The target is the DprA winged helix domain-containing protein from Syntrophus.

Target sequence: MKSVNPDGSVTARARSLLYLLDKPLTPEEISQQLGQPLFHVKNSLHEMVLCRIIDQKGECFVITEHGKEKR

Starting nanobody, numbered sequentially along the chain: QVQLVESGGGLVQAGGSLRLSCAASGFTVSDSNTAWFRRAPGKEREFVAAIEWRGGTIMYTDSVKGRFTISRDHAKNTVSLQMNSLRPEDTAVYYCAAGVLFRRGGDGDRYWGQGTRVTVSA

Predicted starting complex, target first:
Amino acid sequence: MKSVNPDGSVTARARSLLYLLDKPLTPEEISQQLGQPLFHVKNSLHEMVLCRIIDQKGECFVITEHGKEKR
Amino acid sequence: QVQLVESGGGLVQAGGSLRLSCAASGFTVSDSNTAWFRRAPGKEREFVAAIEWRGGTIMYTDSVKGRFTISRDHAKNTVSLQMNSLRPEDTAVYYCAAGVLFRRGGDGDRYWGQGTRVTVSA
Repeated sequence: MKSVNPDGSVTARARSLLYLLDKPLTPEEISQQLGQPLFHVKNSLHEMVLCRIIDQKGECFVITEHGKEKR
Repeated sequence: QVQLVESGGGLVQAGGSLRLSCAASGFTVSDSNTAWFRRAPGKEREFVAAIEWRGGTIMYTDSVKGRFTISRDHAKNTVSLQMNSLRPEDTAVYYCAAGVLFRRGGDGDRYWGQGTRVTVSA
């Protein structure tokens, strides 16, 4: 599952995830809300952390200022 | 030009150890988010471990916690993955990755190495 395109823009799937992160959420919560397998959600989250559009805070993930610019 | 080159893969028996290394050029490892991902045959690439650039916070996928250790070496400009207590399910091509976002204002691509194959036999 791809979260960021080669040109740096986010995929539609990743954008949907970014809109959910107006508040800190766990991967389980994101999986439930998006209706996507937990495995795919976790991989997407870590790709997005790599690009600094989200951060991990404990078991939760939060959107960064850079991530808000990408929505 | 950003380049990531993995090494250290090979064939090992279950319970054994391997150390993967990723040599980076074109950017400073300590200034970037860096990670290891892996792809088992017929599966999608999955996250293994990462180091956050600023604070050095380290993250692991659950299945490797306690067995794998990610590290970076500023002087050599490398990221390494020490893999202990290897299991057949760790068999995969392992990819080094870096996120170089800051300089290009979010145009930053993830950069990937070519991968290094790890095969763990029973």

Every structure and every change in binding described here comes from computation, not experiment.

What happens when the binder takes S32A in CDR1 together with D109T in CDR3?

Prediction: The pair is expected to reduce affinity greatly, so the starting nanobody remains the working design. Ser32 only grazes target Arg52, and Asp109 only grazes target Pro6. The variant cannot be placed reliably on the target, and such faint contacts do not explain the loss.

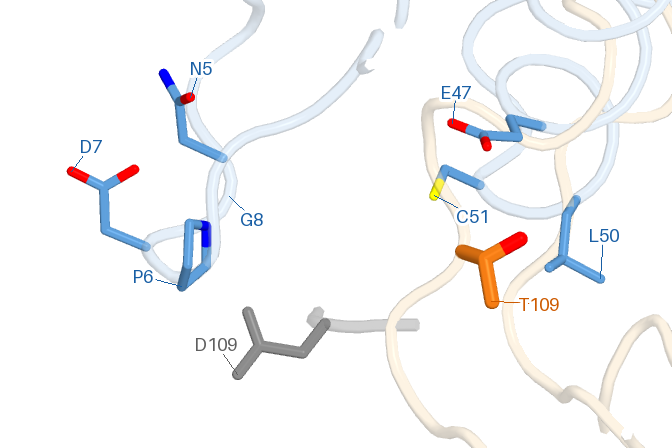
D109T overlaid on the earlier pose near target Pro6 and Asp7, with the old side chain gray, the new one orange and target residues blue. Throughout, dashed lines are the polar contacts of just the one model drawn; the text goes by what most predictions agree on, which may be fewer bonds.

How does the binder fare with N33M in CDR1 and L101Y in CDR3?

Prediction: Predicted affinity decreases. Asn33 hydrogen-bonds to the backbone of target Val49 and Leu50 and rests against Leu50, while binder Leu101 lies against target Arg52. Methionine cannot replace those hydrogen bonds, which may matter, but with two mutations and no dependable model of the complex, the cause stays open.

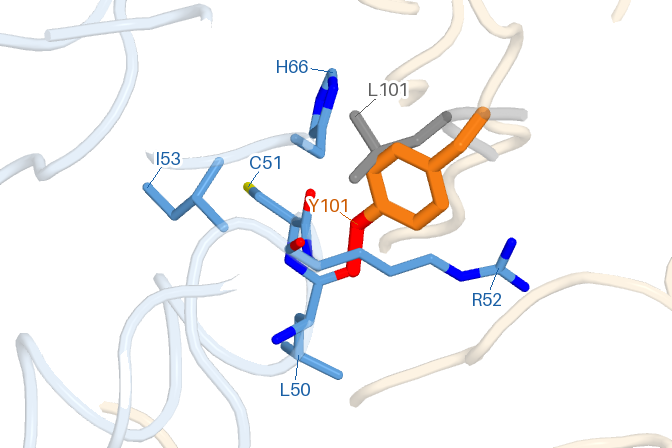
L101Y beside target Cys51, Arg52 and Ile53.

What about two neighbouring CDR3 mutations, G106A and D107Y?

Prediction: A large drop in affinity is expected. Gly106 brushes target His66, and Asp107 brushes target Asp7 and Lys70. Lost loop flexibility, lost charge or added bulk could each contribute, but the variant's placement is too uncertain to tell.

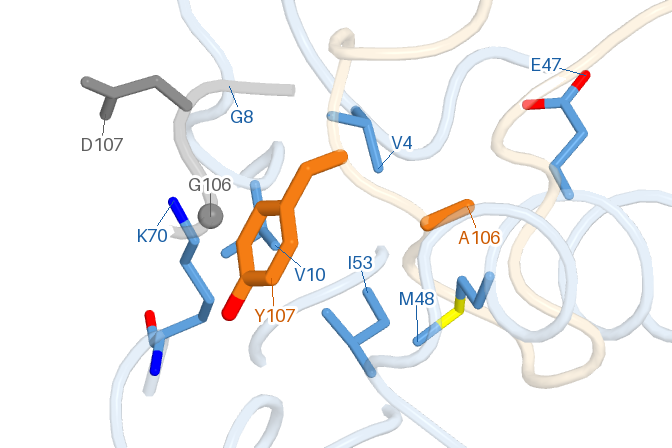
G106A and D107Y overlaid on the earlier pose, near target Val4, Glu47 and Lys70.

What does E52L do in CDR2?

Prediction: It is expected to enhance affinity, and it enters the working design. Binder Glu52 sits close to another negative charge, target Asp55, whereas leucine settles against target Val49. The gain probably comes from exchanging a repulsion for a hydrophobic contact.

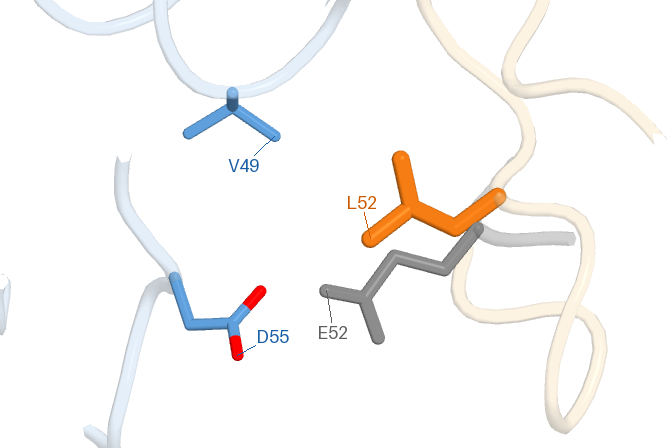
E52L with target Val49 and Asp55.

With Leu52 in the binder, what follows from N33D?

Prediction: Predicted affinity decreases sharply, and no trustworthy binding arrangement emerges. Aspartate has nearly the shape of asparagine, but lacks the amide that can donate hydrogen bonds. It likely cannot keep the links to the backbone of target Val49 and Leu50.

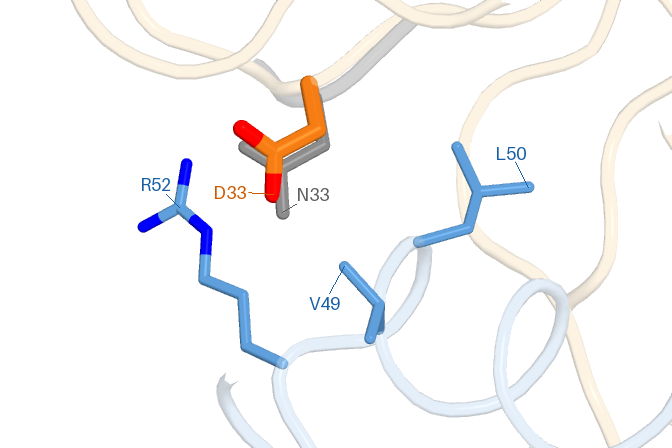
N33D overlaid on the earlier pose, with target Val49, Leu50 and Arg52.

How does CDR3 respond to G106N?

Prediction: Predicted affinity is essentially unchanged, and the working design keeps glycine. Gly106 scarcely reaches target His66, and asparagine finds no lasting partner, so this position seems to contribute little directly.

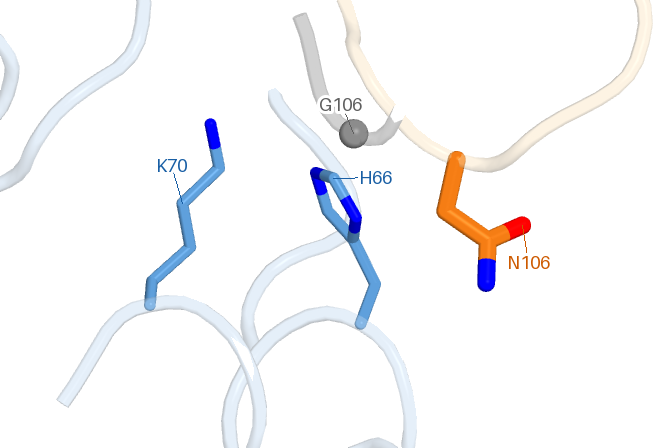
G106N near target His66 and Lys70.

And what of another CDR3 glycine, with G99H?

Prediction: Predicted affinity increases greatly, and His99 is carried forward. Gly99 hardly meets target Leu50. Histidine lies against target Leu50, Cys51 and Arg52, and hydrogen-bonds to Arg52 through both its backbone and its side chain. Binder Asp31 and Trp53 give up their contacts with that arginine, but filling this space with a ring that also forms hydrogen bonds appears to more than compensate.

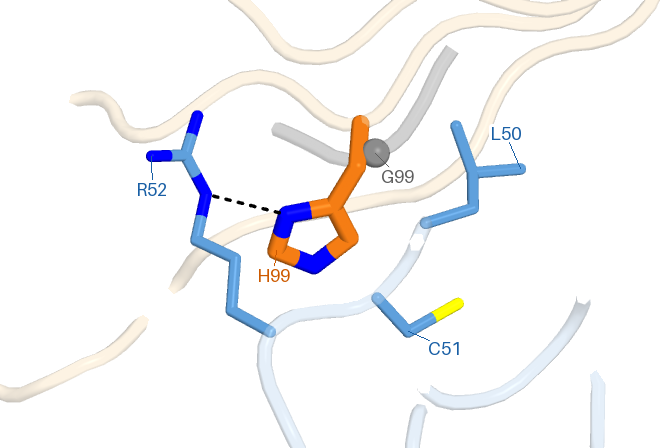
G99H with target Leu50, Cys51 and Arg52.

What if S32A returns, this time paired with D109I?

Prediction: This pair is expected to enhance affinity, and both mutations join the working design. Ala32 skims target Arg52 just as serine does, and neither Asp109 nor Ile109 holds a steady contact, so the interface offers no explanation. Neither mutation can take the credit alone. The earlier variant containing S32A had both a different partner mutation and a different background.

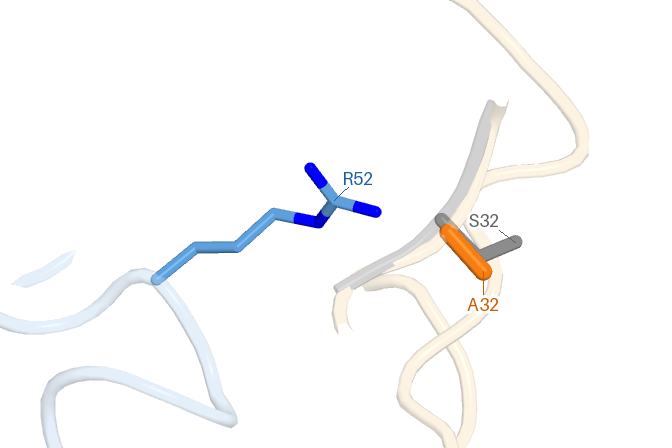
S32A near target Arg52.

Next to binder His99, what is the effect of V100Q?

Prediction: Predicted affinity falls steeply. Val100 has only a glancing contact with target Arg52, and glutamine has no stable one, yet the whole binder shifts. Binder Ala35, Phe47 and His99 gain contacts with target Leu50, while binder Asn33, Arg45 and Met59 lose theirs with target Val49, Asn43 and Gln56, respectively. Valine may act indirectly, by shaping CDR3.

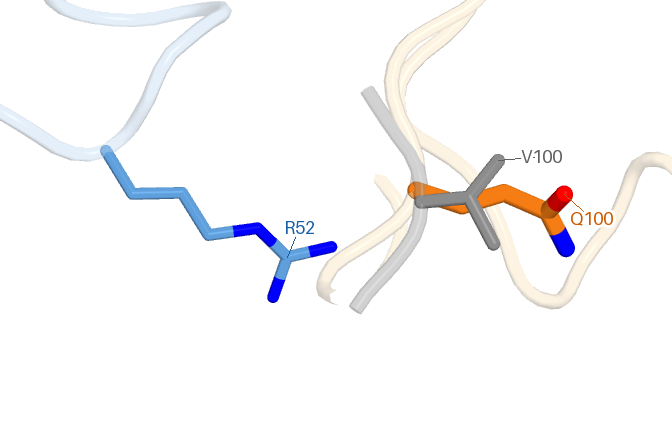
V100Q near target Arg52.

What comes of exchanging one ring for another with H99Y?

Prediction: The exchange is expected to reduce affinity greatly. Tyrosine still covers target Leu50 and Cys51, but loses all of histidine's contacts with Arg52. Other losses include the hydrogen bond from binder Asn33 to target Val49. An aromatic ring alone seems insufficient without histidine's size and hydrogen-bonding geometry.

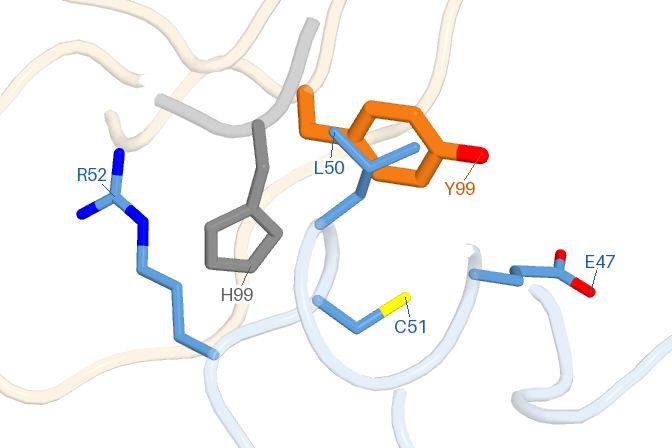
H99Y with target Glu47, Leu50, Cys51 and Arg52.

Back in CDR1, how does N33E turn out?

Prediction: Predicted affinity decreases by a wide margin. Glutamate stays against target Leu50 and forms a salt bridge with target Arg52, but asparagine's bonds to the target backbone disappear. Binder His99 also loses its hold on that arginine, although binder Trp53 regains contact with it. The new salt bridge apparently displaces more valuable interactions.

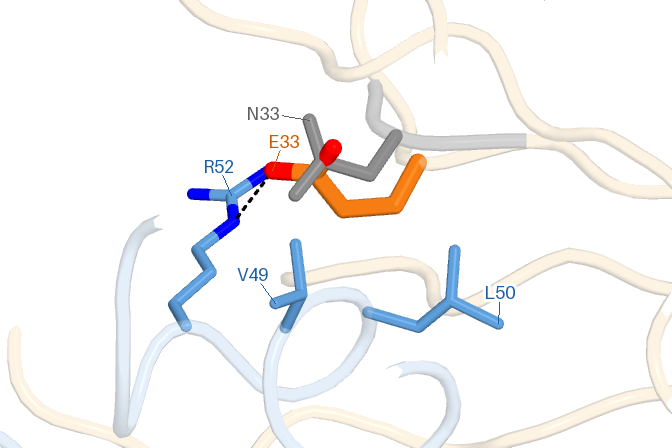
N33E with target Val49, Leu50 and Arg52.

What does R110L do at the far end of CDR3?

Prediction: It is expected to reduce affinity. Arg110 forms a salt bridge with target Glu47, hydrogen-bonds to the backbone of target Val4, and lies along Val4, Leu50 and Cys51. Leucine contacts only Glu47 and Cys51, and its nonpolar surface probably cannot make up for the missing polar bonds.

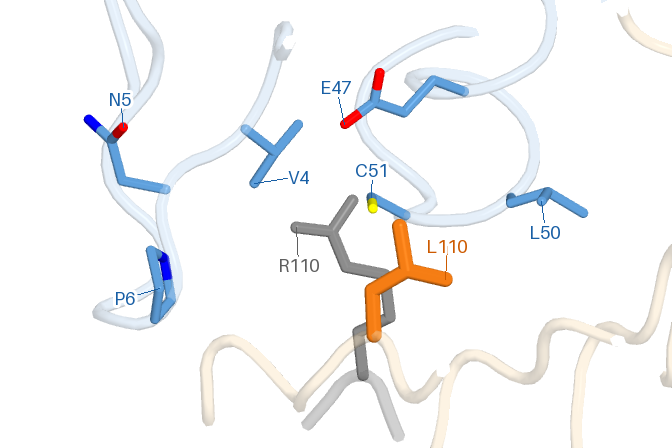
R110L with target Val4, Glu47, Leu50 and Cys51.

How does a small branched side chain behave in H99V?

Prediction: Predicted affinity decreases. Of histidine's three target partners, valine keeps only Leu50, and binder Asn33 loses part of its grip on target Val49 and Leu50. As with tyrosine, the bonds to target Arg52 are gone, which supports the idea that they matter.

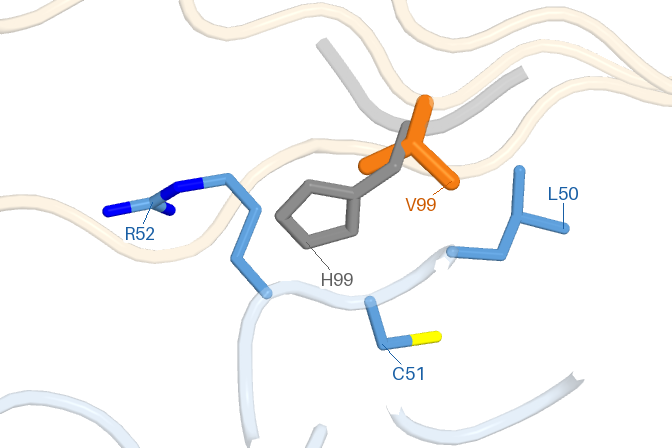
H99V with target Leu50, Cys51 and Arg52.

What about a short polar side chain, as in R110T?

Prediction: Lower affinity is expected. Threonine only just reaches target Leu50 and Cys51, and makes neither of arginine's bonds to Val4 and Glu47. Binder Arg45 picks up a salt bridge with target Glu47, but that seemingly replaces only part of what Arg110 provides.

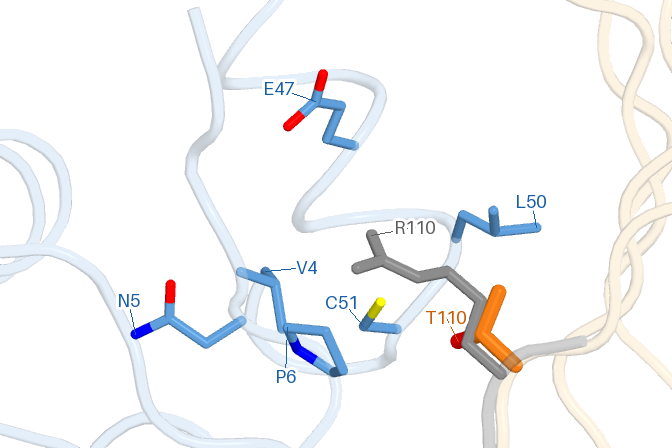
R110T with target Val4, Glu47, Leu50 and Cys51.

What happens with N33L, which puts a hydrophobic side chain into CDR1?

Prediction: This mutation is expected to reduce affinity severely, and the variant has no reliable docked position. Target Val49 and Leu50 are hydrophobic, but binder Asn33 hydrogen-bonds to their polar backbone. Leucine's side chain cannot do so, a likely shortcoming of the other replacements here too.

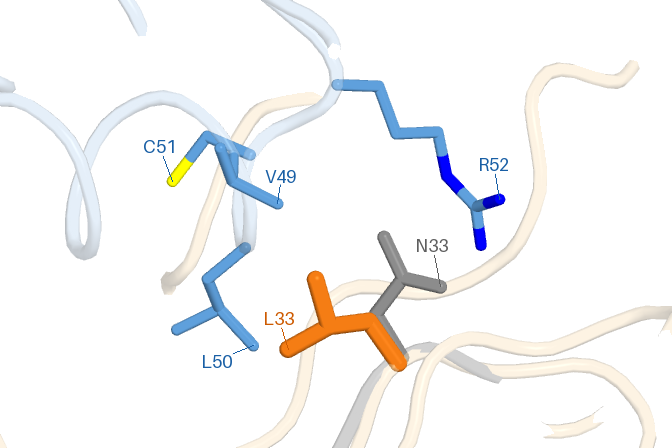
N33L overlaid on the earlier pose, with target Val49, Leu50, Cys51 and Arg52.

How do A32I and R110G act together?

Prediction: Predicted affinity drops far below that of the working design. Ile32, like alanine, merely brushes target Arg52, while Gly110 loses all of arginine's contacts. The other variants at position 110 make R110G the likelier cause, though A32I is not tested alone.

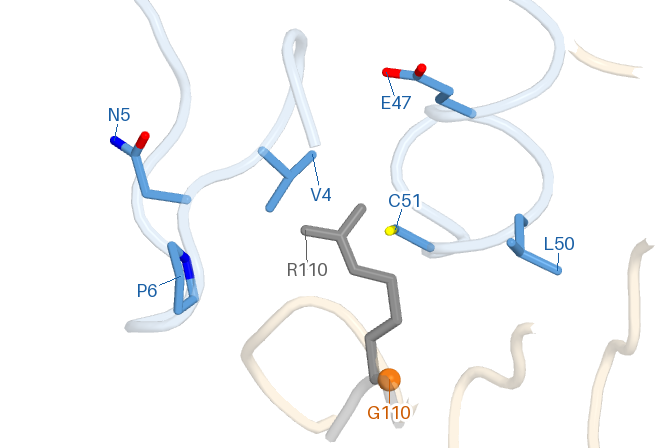
R110G with target Val4, Glu47, Leu50 and Cys51.

In CDR2, what is the result of M59F?

Prediction: It is expected to reduce affinity. Met59 spans target His46, Val49 and Gln56, whereas phenylalanine meets only Gln56. A flexible chain probably follows this surface more closely than a rigid ring can.

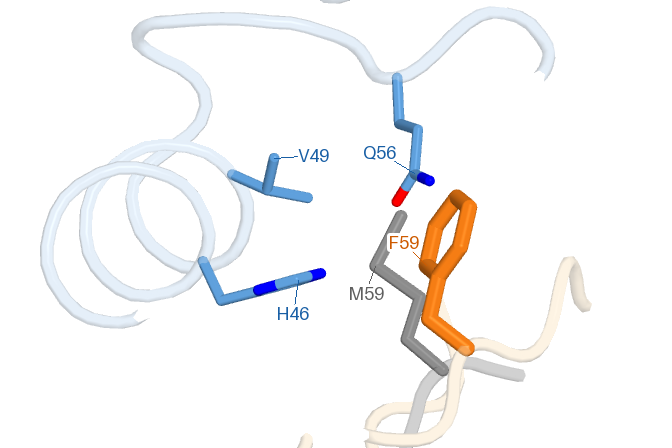
M59F with target His46, Val49 and Gln56.

What does a negative charge in CDR3 do, with V100E?

Prediction: Predicted affinity decreases greatly. Valine grazes target Arg52, yet glutamate forms no salt bridge with it or any other lasting contact. The binder loses the same links to target Val49, Asn43 and Gln56 as with V100Q, again suggesting a structural role for valine.

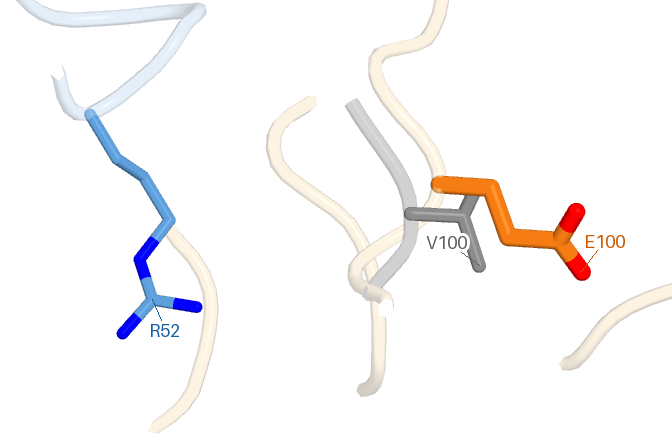
V100E near target Arg52.

The best design overall carries S32A, E52L, G99H and D109I. Its predicted affinity is far above that of the start, and its interface is modelled with confidence.

Final sequence: QVQLVESGGGLVQAGGSLRLSCAASGFTVSDANTAWFRRAPGKEREFVAAILWRGGTIMYTDSVKGRFTISRDHAKNTVSLQMNSLRPEDTAVYYCAAHVLFRRGGDGIRYWGQGTRVTVSA

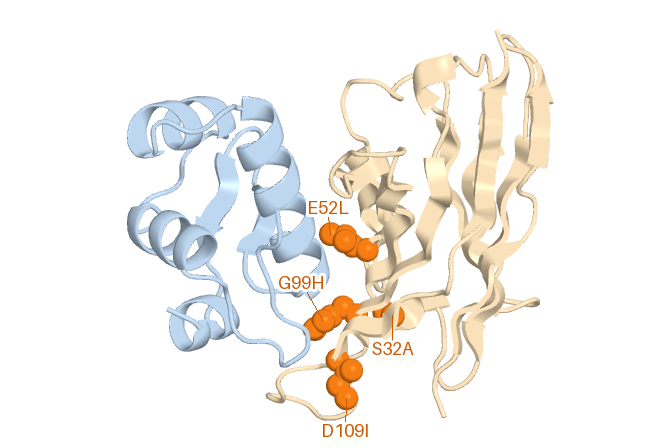
The whole final complex, with the target pale blue, the binder pale orange and the side chains that differ from the start as orange spheres.

What, then, does this target want from a binder? The predictions favor a close fit around the target stretch from Val49 to Arg52, secured by hydrogen bonds. Three binder positions carry much of it. Position 33 calls for asparagine's amide, which bonds to the target backbone. Position 99 calls for histidine, which covers target Leu50 and Cys51 while bonding to Arg52. Position 110 calls for a long, positive arginine that reaches target Glu47 and Val4.

Around these, the predictions favor leucine at binder position 52, flexible methionine at 59 and valine at 100, with Ala32 and Ile109 supported only as a pair. The modelled framework also contributes, though no variant probes it: binder Phe37 meets target Leu50, Glu44 bonds to target Met1, Arg45 and Phe47 bond to target Asn43, and Asp62 pairs with target Lys42.

The predictions argue against an acidic residue beside target Asp55, a rigid ring at binder position 59, and long polar side chains at 100. They also disfavor trading the hydrogen bonds at 33, 99 or 110 for hydrophobic bulk, or adding a negative charge at 33 or 100 simply because target Arg52 is nearby.